Designing a minibinder against sigma factor SigI

Target, RNA polymerase sigma factor SigI from Acetivibrio saccincola: MYPDIINESVEKNKDNEEELAEHRRLELQQLKEQLKEWEIHFFDLIKESPKQESARLMVSQVVRFILSRRGMLEKTKESKTLPMDEIEKYLKIPRKKIETVQKYIIAVLLICTGDFHLIKEHVNFINGM

Starting binder, 63 residues: MSKEEKLLKKFEKEAKKNEKQLDKDFEKAEKTGSASATNKIFIKLVYVFAEPKEIVKLIKKLQ

Co-folded model of the target and the binder:
């Protein structure tokens, strides 16, 4: 009785971790394919990653704005571009500033709105939106 | 410098050093199906979005 229970629990935990790793792989693959549609590579995200708190706050503001406006996310995805005129007009953020982190913003939008449950858990400064 | 800070700095250095290798590493993990290889790539990607404290936790959990 007890040895069977212990063995079953150990094998169940091992299978769960293997299943989680497979789900991570699938999410990574899906994200890579979606980013490819935007001509975004993982390297671009490392390069554009905001290093300063003010830049992270700006990214959060832009993401929140796009998600708060009805139809704006869908328009962004259809056009394959950020709504720069609306961001500049409403948020008063210079276009040049947004362009330095444009690919990063797009990646955050895709993660937050897609089936990236495991990746999304670790996007902390956006999760509270 | 704490052990956690040293771990994070080492990871950041490796992540920046291997930026173009990430696509190849992903393809290798897909071919092998290795959980360990997948988790390493997952951590490298999440590093881009996560706070330093979260990255340290993830490294300890998955490596």
């Amino acid at each position: 009785m007890y040895p069977d229970i212990i063995n079953e629990s150990v094998e169940k935990n091992k299978d769960n971790e293997e299943e989680l790793a497979e789900h991570r792989r699938l999410e990574l693959q899906q994200l890579k394919e979606q980013l490819k549609e935007w001509e975004i590579h993982f390297f671009d995200l490392i390069k554009e990653s905001p290093k300063q708190e003010s830049a992270r706050l700006m990214v959060s503001q832009v993401v929140r704005f796009i998600l708060s406006r009805r139809g704006m996310l869908e328009k962004t995805k259809e056009s394959k571009t950020l709504p720069m005129d609306e961001i500049e007009k409403y948020l008063k953020i210079p276009r040049k500033k947004i362009e330095t982190v444009q690919k990063y913003i797009i990646a955050v939008l895709l993660i937050c709105t897609g089936d990236f449950h495991l990746i999304k858990e670790h996007v902390n400064f956006i999760n509270g939106m | 410098m704490s052990k956690e800070e040293k771990l994070l700095k080492k990871f950041e250095k490796e992540a920046k050093k291997n930026e173009k290798q990430l696509d190849k590493d992903f393809e290798k993990a897909e071919k092998t199906g290795s959980a360990s290889a997948t988790n390493k790539i997952f951590i490298k990607l999440v590093y881009v979005f996560a706070e330093p404290k979260e990255i340290v936790k993830l490294i300890k959990k998955l490596q």

The site is mostly helical. The target's L28, F42, F43, I46, Y104, V108, I111, L118 and I119 offer nonpolar surface, bordered by R24, R25, K32 and H122. Nothing here is measured in a lab: every structure and outcome is computed. Each trial mutates the working design, the best binder so far.

1. Say we put F49→V into the binder. Predicted gain, loss, or no real change in binding? Result: A large loss. Binder F49, on helix 3, nestles among target Y104, A107, V108, I111 and V123. With valine, no reliable complex emerges, probably because the short side chain cannot fill this hydrophobic pocket.

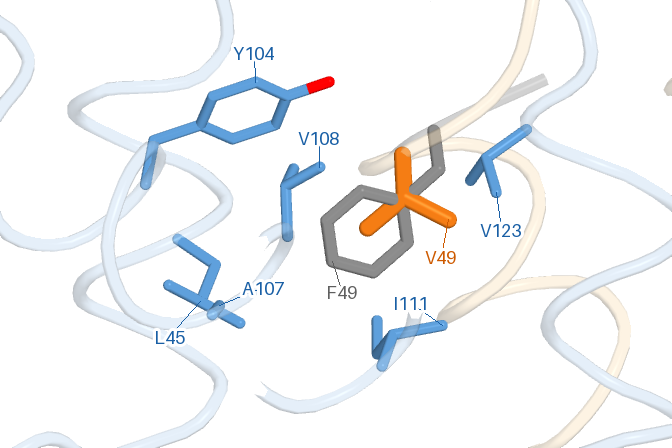
F49→V by target Y104, V108, I111 and V123, with the old side chain gray, the new one orange and target residues blue. Throughout, dashed lines are the polar contacts of just the one model drawn; the text follows the consensus of the predictions, so the two can differ.

2. Would E19→S, V48→P and L62→F be expected to help or hurt the interaction? Result: Hurt. The binder shifts, its loop residue 19 letting go of target I46 and residue 62 leaving R24 for H122 and F125. Proline, which lacks an amide hydrogen and may strain helix 3, loses V48's backbone hydrogen bonds to target S49 and Y104.

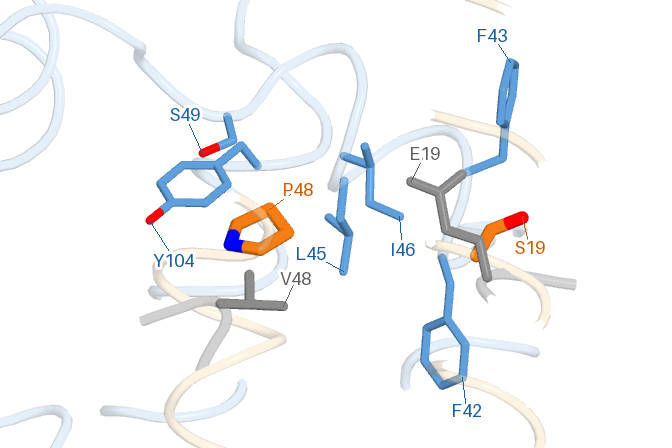
V48→P and E19→S near target F43, I46, S49 and Y104.

3. In which direction do E19→K, L45→F and L58→Y push predicted binding? Result: Downward. Binder F45 adds target L31 to its neighbours and Y58 hydrogen-bonds to target H122, but K19 loses I46 and L62 loses R24. The new contacts apparently do not compensate, though no single mutation can be blamed.

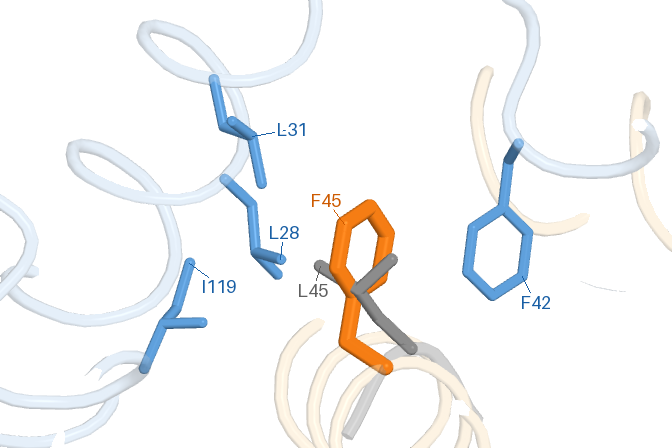
L45→F beside target L28, L31, F42 and I119.

4. Suppose the binder gets V48→F, E54→K and K57→Q. Predicted gain, loss, or no real change? Result: No real change, and the mutations are not kept. Binder F48 retains the backbone bond to target Y104 but not to S49. On helix 4, K54 touches target H122 without E54's hydrogen bond, while residue 57 stays uninvolved. A new bond from binder E51 to target N124 may offset the losses.

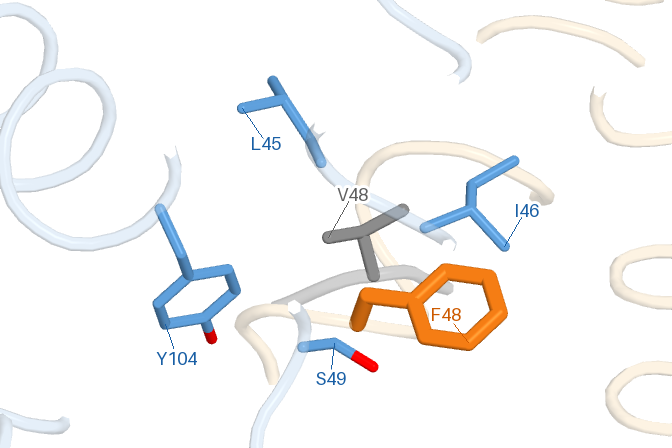
V48→F next to target L45, I46, S49 and Y104.

5. Would E19→D, F42→I and A50→I help or hurt the modelled interaction? Result: Hurt badly. The variant has no dependable placement. Binder F42 normally sits among target R24, L28, L118, I119 and H122, so losing its ring is a plausible cause, although the two loop mutations could contribute.

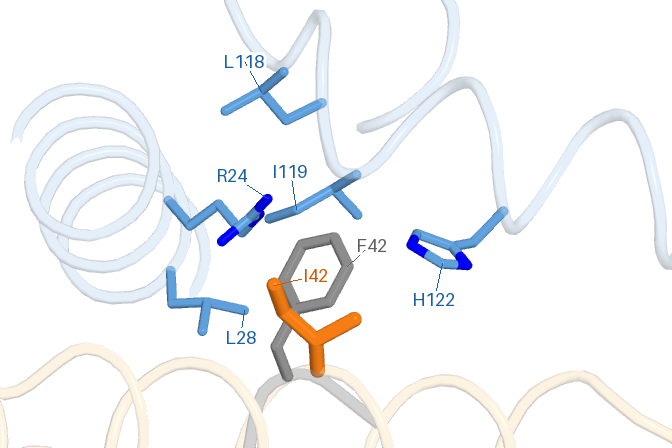
F42→I amid target R24, L28, L118, I119 and H122.

6. Which way does F42→W move predicted binding? Result: Sharply upward, giving a new working design. Tryptophan meets the same target residues as phenylalanine. Its broader ring probably fills the space between L28, L118 and I119 better and offers more surface to R24.

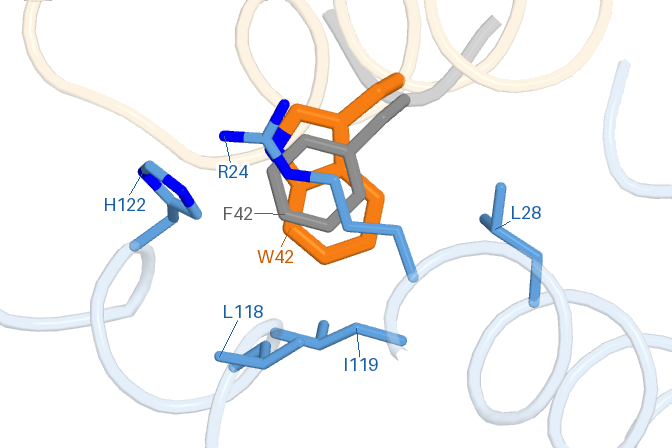
F42→W amid target R24, L28, L118, I119 and H122.

7. Say we introduce E30→L. Predicted gain, loss, or no real change? Result: Loss. Binder E30, on helix 2, only grazes target R25 and K32. Leucine rests against L28, Q29 and K32 and makes a backbone hydrogen bond to R25, while binder D23 loses its bond to target H41. The contacts do not clearly explain the decline.

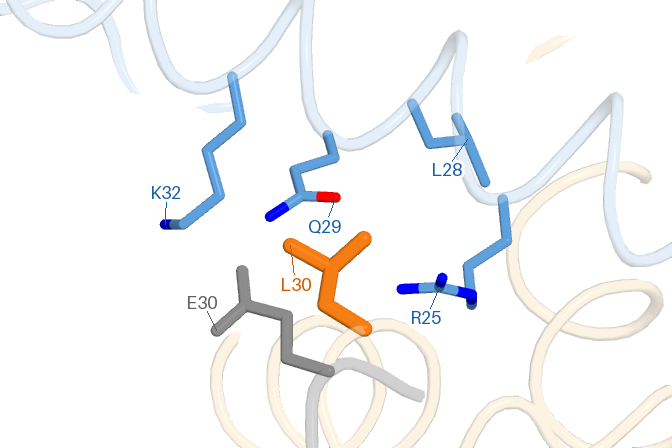
E30→L near target R25, L28, Q29 and K32.

8. Should A35→K, V48→Q and I55→M help or hurt predicted binding? Result: Help, and all three are carried forward. Binder K35 reaches a salt bridge with target E18 that alanine cannot form. Q48 preserves valine's backbone bonds and adds a hydrogen bond to target S49, while M55 makes no lasting contact. Either polar addition could be responsible.

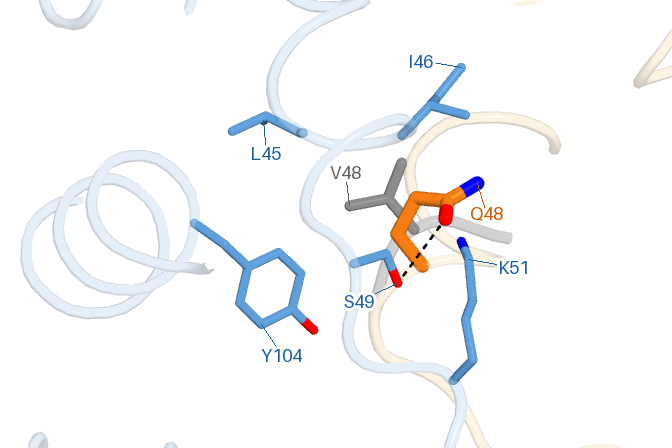
V48→Q beside target I46, S49 and Y104.

9. In which direction do D23→E, E30→M and L45→N push predicted binding? Result: Far downward. No credible complex is found. In the working design, D23 hydrogen-bonds to the backbone of target F42 and F43, E30 pairs with target K32, and L45 leans on target F42. A longer acid, a lost charge or a polar group on nonpolar surface could each do harm.

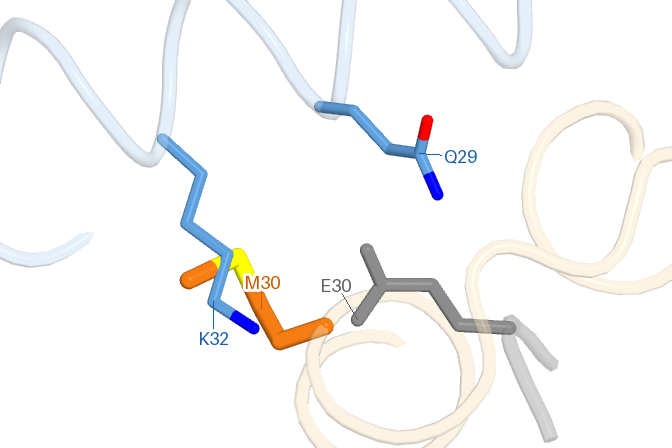
E30→M near target Q29 and K32, with the variant overlaid on the working design's pose.

10. Say we engineer in L22→I, E30→R and I41→K. Predicted gain, loss, or no real change? Result: A large loss. The binder docks differently, with residue 22 leaving target F42 and I46 for Q61 and R64. Arginine replaces a salt-bridge partner of target K32 with a like charge, and K41 puts charge near target L28. Either might disfavor the original arrangement.

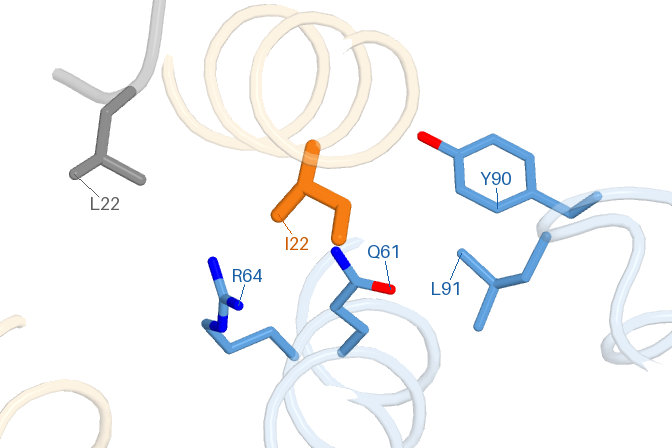
L22→I near target Q61 and R64, with the working design overlaid on the variant's pose.

11. Would E19→K, E30→W and E54→Y be expected to help or hurt? Result: Hurt badly. Binder W30 reaches target L28 but gives up the K32 salt bridge, and K19 again loses target I46. Y54 forfeits glutamate's hydrogen bonds to target H122 and N124. Several edges of the interface seem to loosen together.

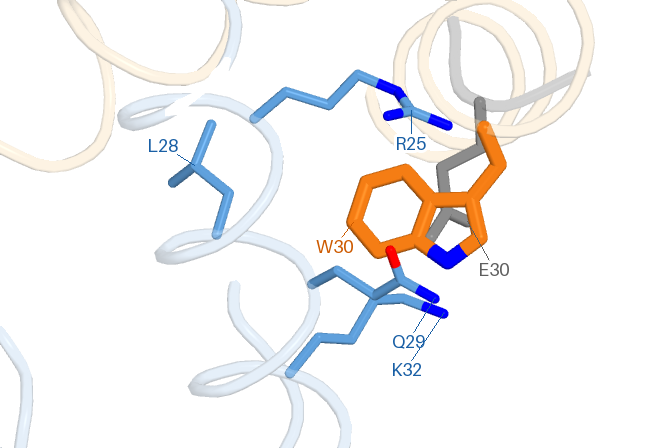
E30→W near target R25, L28, Q29 and K32.

12. Where do E19→A, W42→Y and K44→L take predicted binding? Result: Downward. Binder A19 keeps target F43 and I46, and residue 44 has no steady contact either way. Y42 keeps tryptophan's neighbours and hydrogen-bonds to the backbone of target L118. Its smaller ring may fill the pocket less well, but this trial does not isolate it.

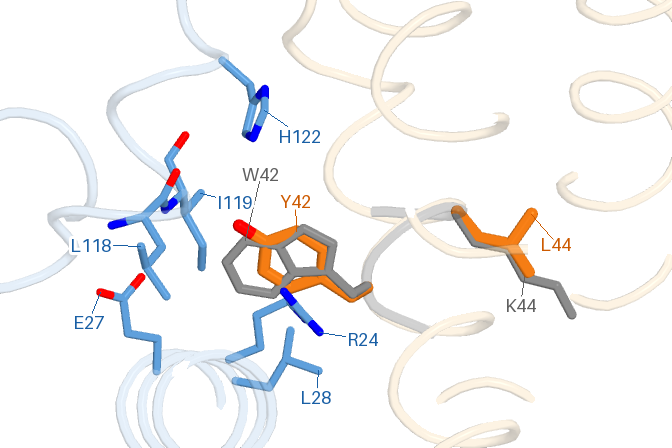
W42→Y and K44→L with target R24, L28, L118 and I119.

13. Suppose we make L22→F, E30→D and F49→Y. Predicted gain, loss, or no real change? Result: A large loss. The binder cannot be placed with confidence. Tyrosine would bring a hydroxyl into the greasy pocket by target V108 and I111, though extra bulk at binder 22 or a shorter acid at 30 may also matter.

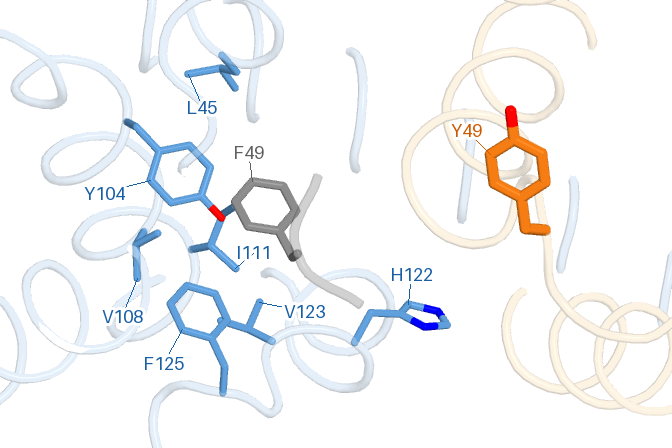
F49→Y by target Y104, V108, I111 and V123, with the variant overlaid on the working design's pose.

14. Would L22→I, F49→W and L58→Q help or hurt the modelled interaction? Result: Hurt badly. Binder I22 adds target F43, and Q58 loses a marginal contact with H122. W49 hydrogen-bonds to target Y104 and reaches I119 and H122, but leaves V108, suggesting that it is too large to seat as phenylalanine does.

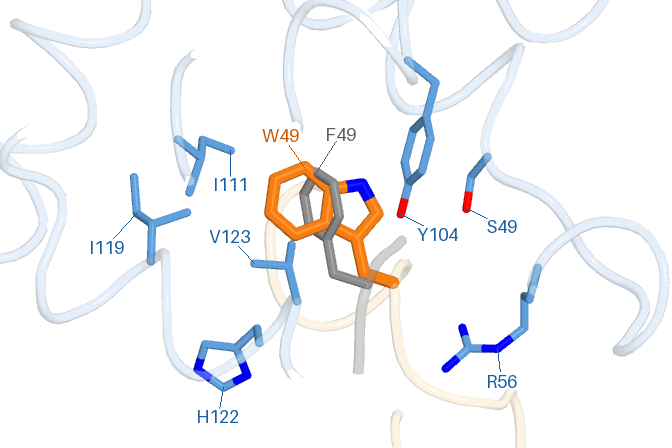
F49→W among target Y104, I111, I119, H122 and V123.

15. In which direction do L22→I, E30→L and I43→L push predicted binding? Result: Upward, and this becomes the working design. Binder I22 spans target F42, F43 and I46. L30 lies along target R25, L28, Q29 and K32, binder E27 takes over the K32 salt bridge, and L43 makes no steady contact. E30→L alone hurt in trial 7, so its effect seems to depend on the surrounding sequence.

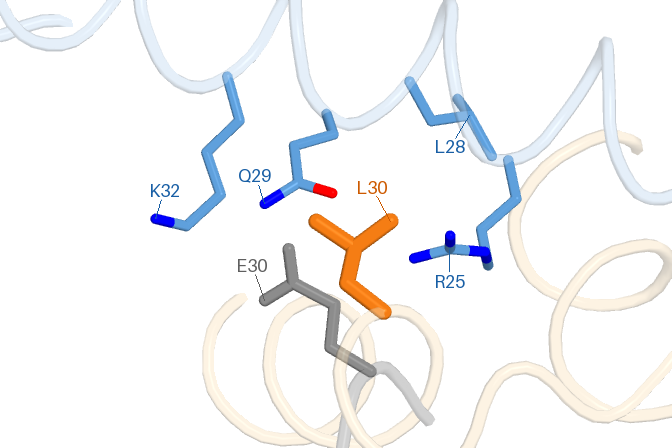
E30→L alongside target R25, L28, Q29 and K32.

16. Say we introduce L62→T. Predicted gain, loss, or no real change? Result: A large loss. Binder L62, on helix 4, rests against target R24. With threonine the binder shifts, residue 62 hydrogen-bonds to target C112 and K120, and binder D23 loses its hold on target H41 and F42. Leucine may help fix the orientation, as the shift in trial 2 also suggests.

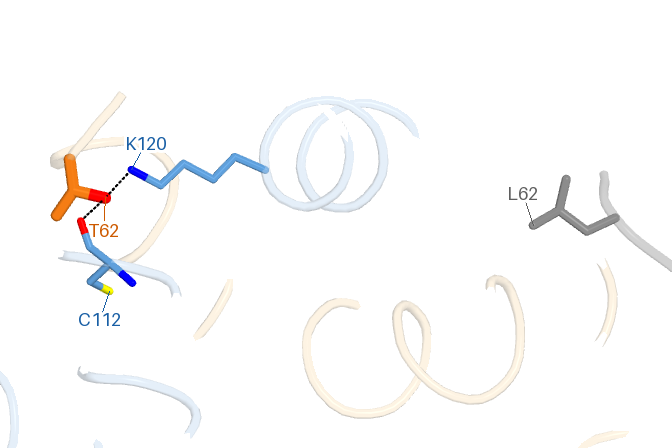
L62→T near target C112 and K120, with the working design overlaid on the variant's pose.

17. Would D23→N be expected to help or hurt? Result: Hurt. Binder D23 touches target H41 and hydrogen-bonds to the backbone of target F42 and F43, whereas asparagine keeps no lasting contact. The two are similar in size, so the charged carboxylate is probably the better partner for those backbone amides.

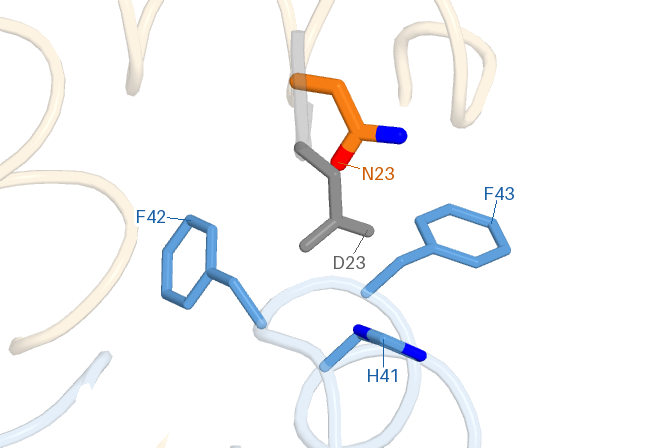
D23→N beside target H41, F42 and F43.

The best design overall comes from trial 15 and carries L22→I, E30→L, A35→K, F42→W, I43→L, V48→Q and I55→M. It is predicted to bind far better than the start, with a confidently modelled interface.

Final binder: MSKEEKLLKKFEKEAKKNEKQIDKDFEKALKTGSKSATNKIWLKLVYQFAEPKEMVKLIKKLQ

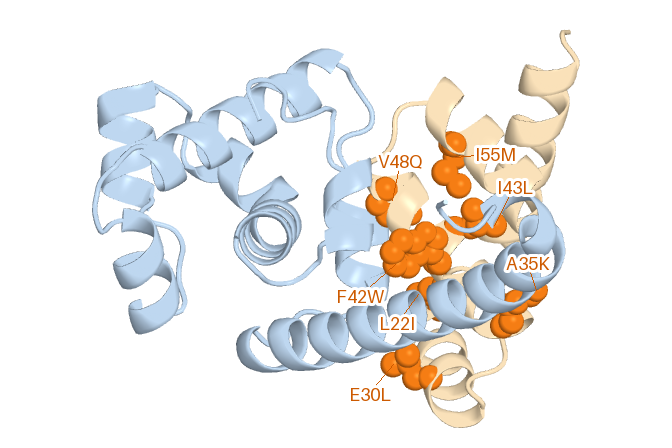
The final complex, with the target pale blue, the binder pale orange and mutated side chains as orange spheres.

What does this target want from a binder? The predictions favor two aromatic anchors on helix 3: tryptophan at 42, against target R24, L28, L118 and I119, and phenylalanine at 49, against target Y104, V108, I111 and V123. Single mutations also support aspartate at binder 23, facing the target backbone, and leucine at 62, beside target R24.

With less certainty, since they arrive in groups, the predictions favor aliphatic side chains at binder 22 and 30, lysine at 35 and glutamine at 48. The best design also retains binder L45 on nonpolar surface, E27 paired with target K32, and E54 bonded to target H122 and N124.

They disfavor valine at binder 49, asparagine at 23 and threonine at 62. Variants containing smaller residues at 42, larger rings at 49, proline at 48 or arginine at 30 also fare worse. Extra contacts alone do not ensure better predicted binding, especially when the binder shifts to make them.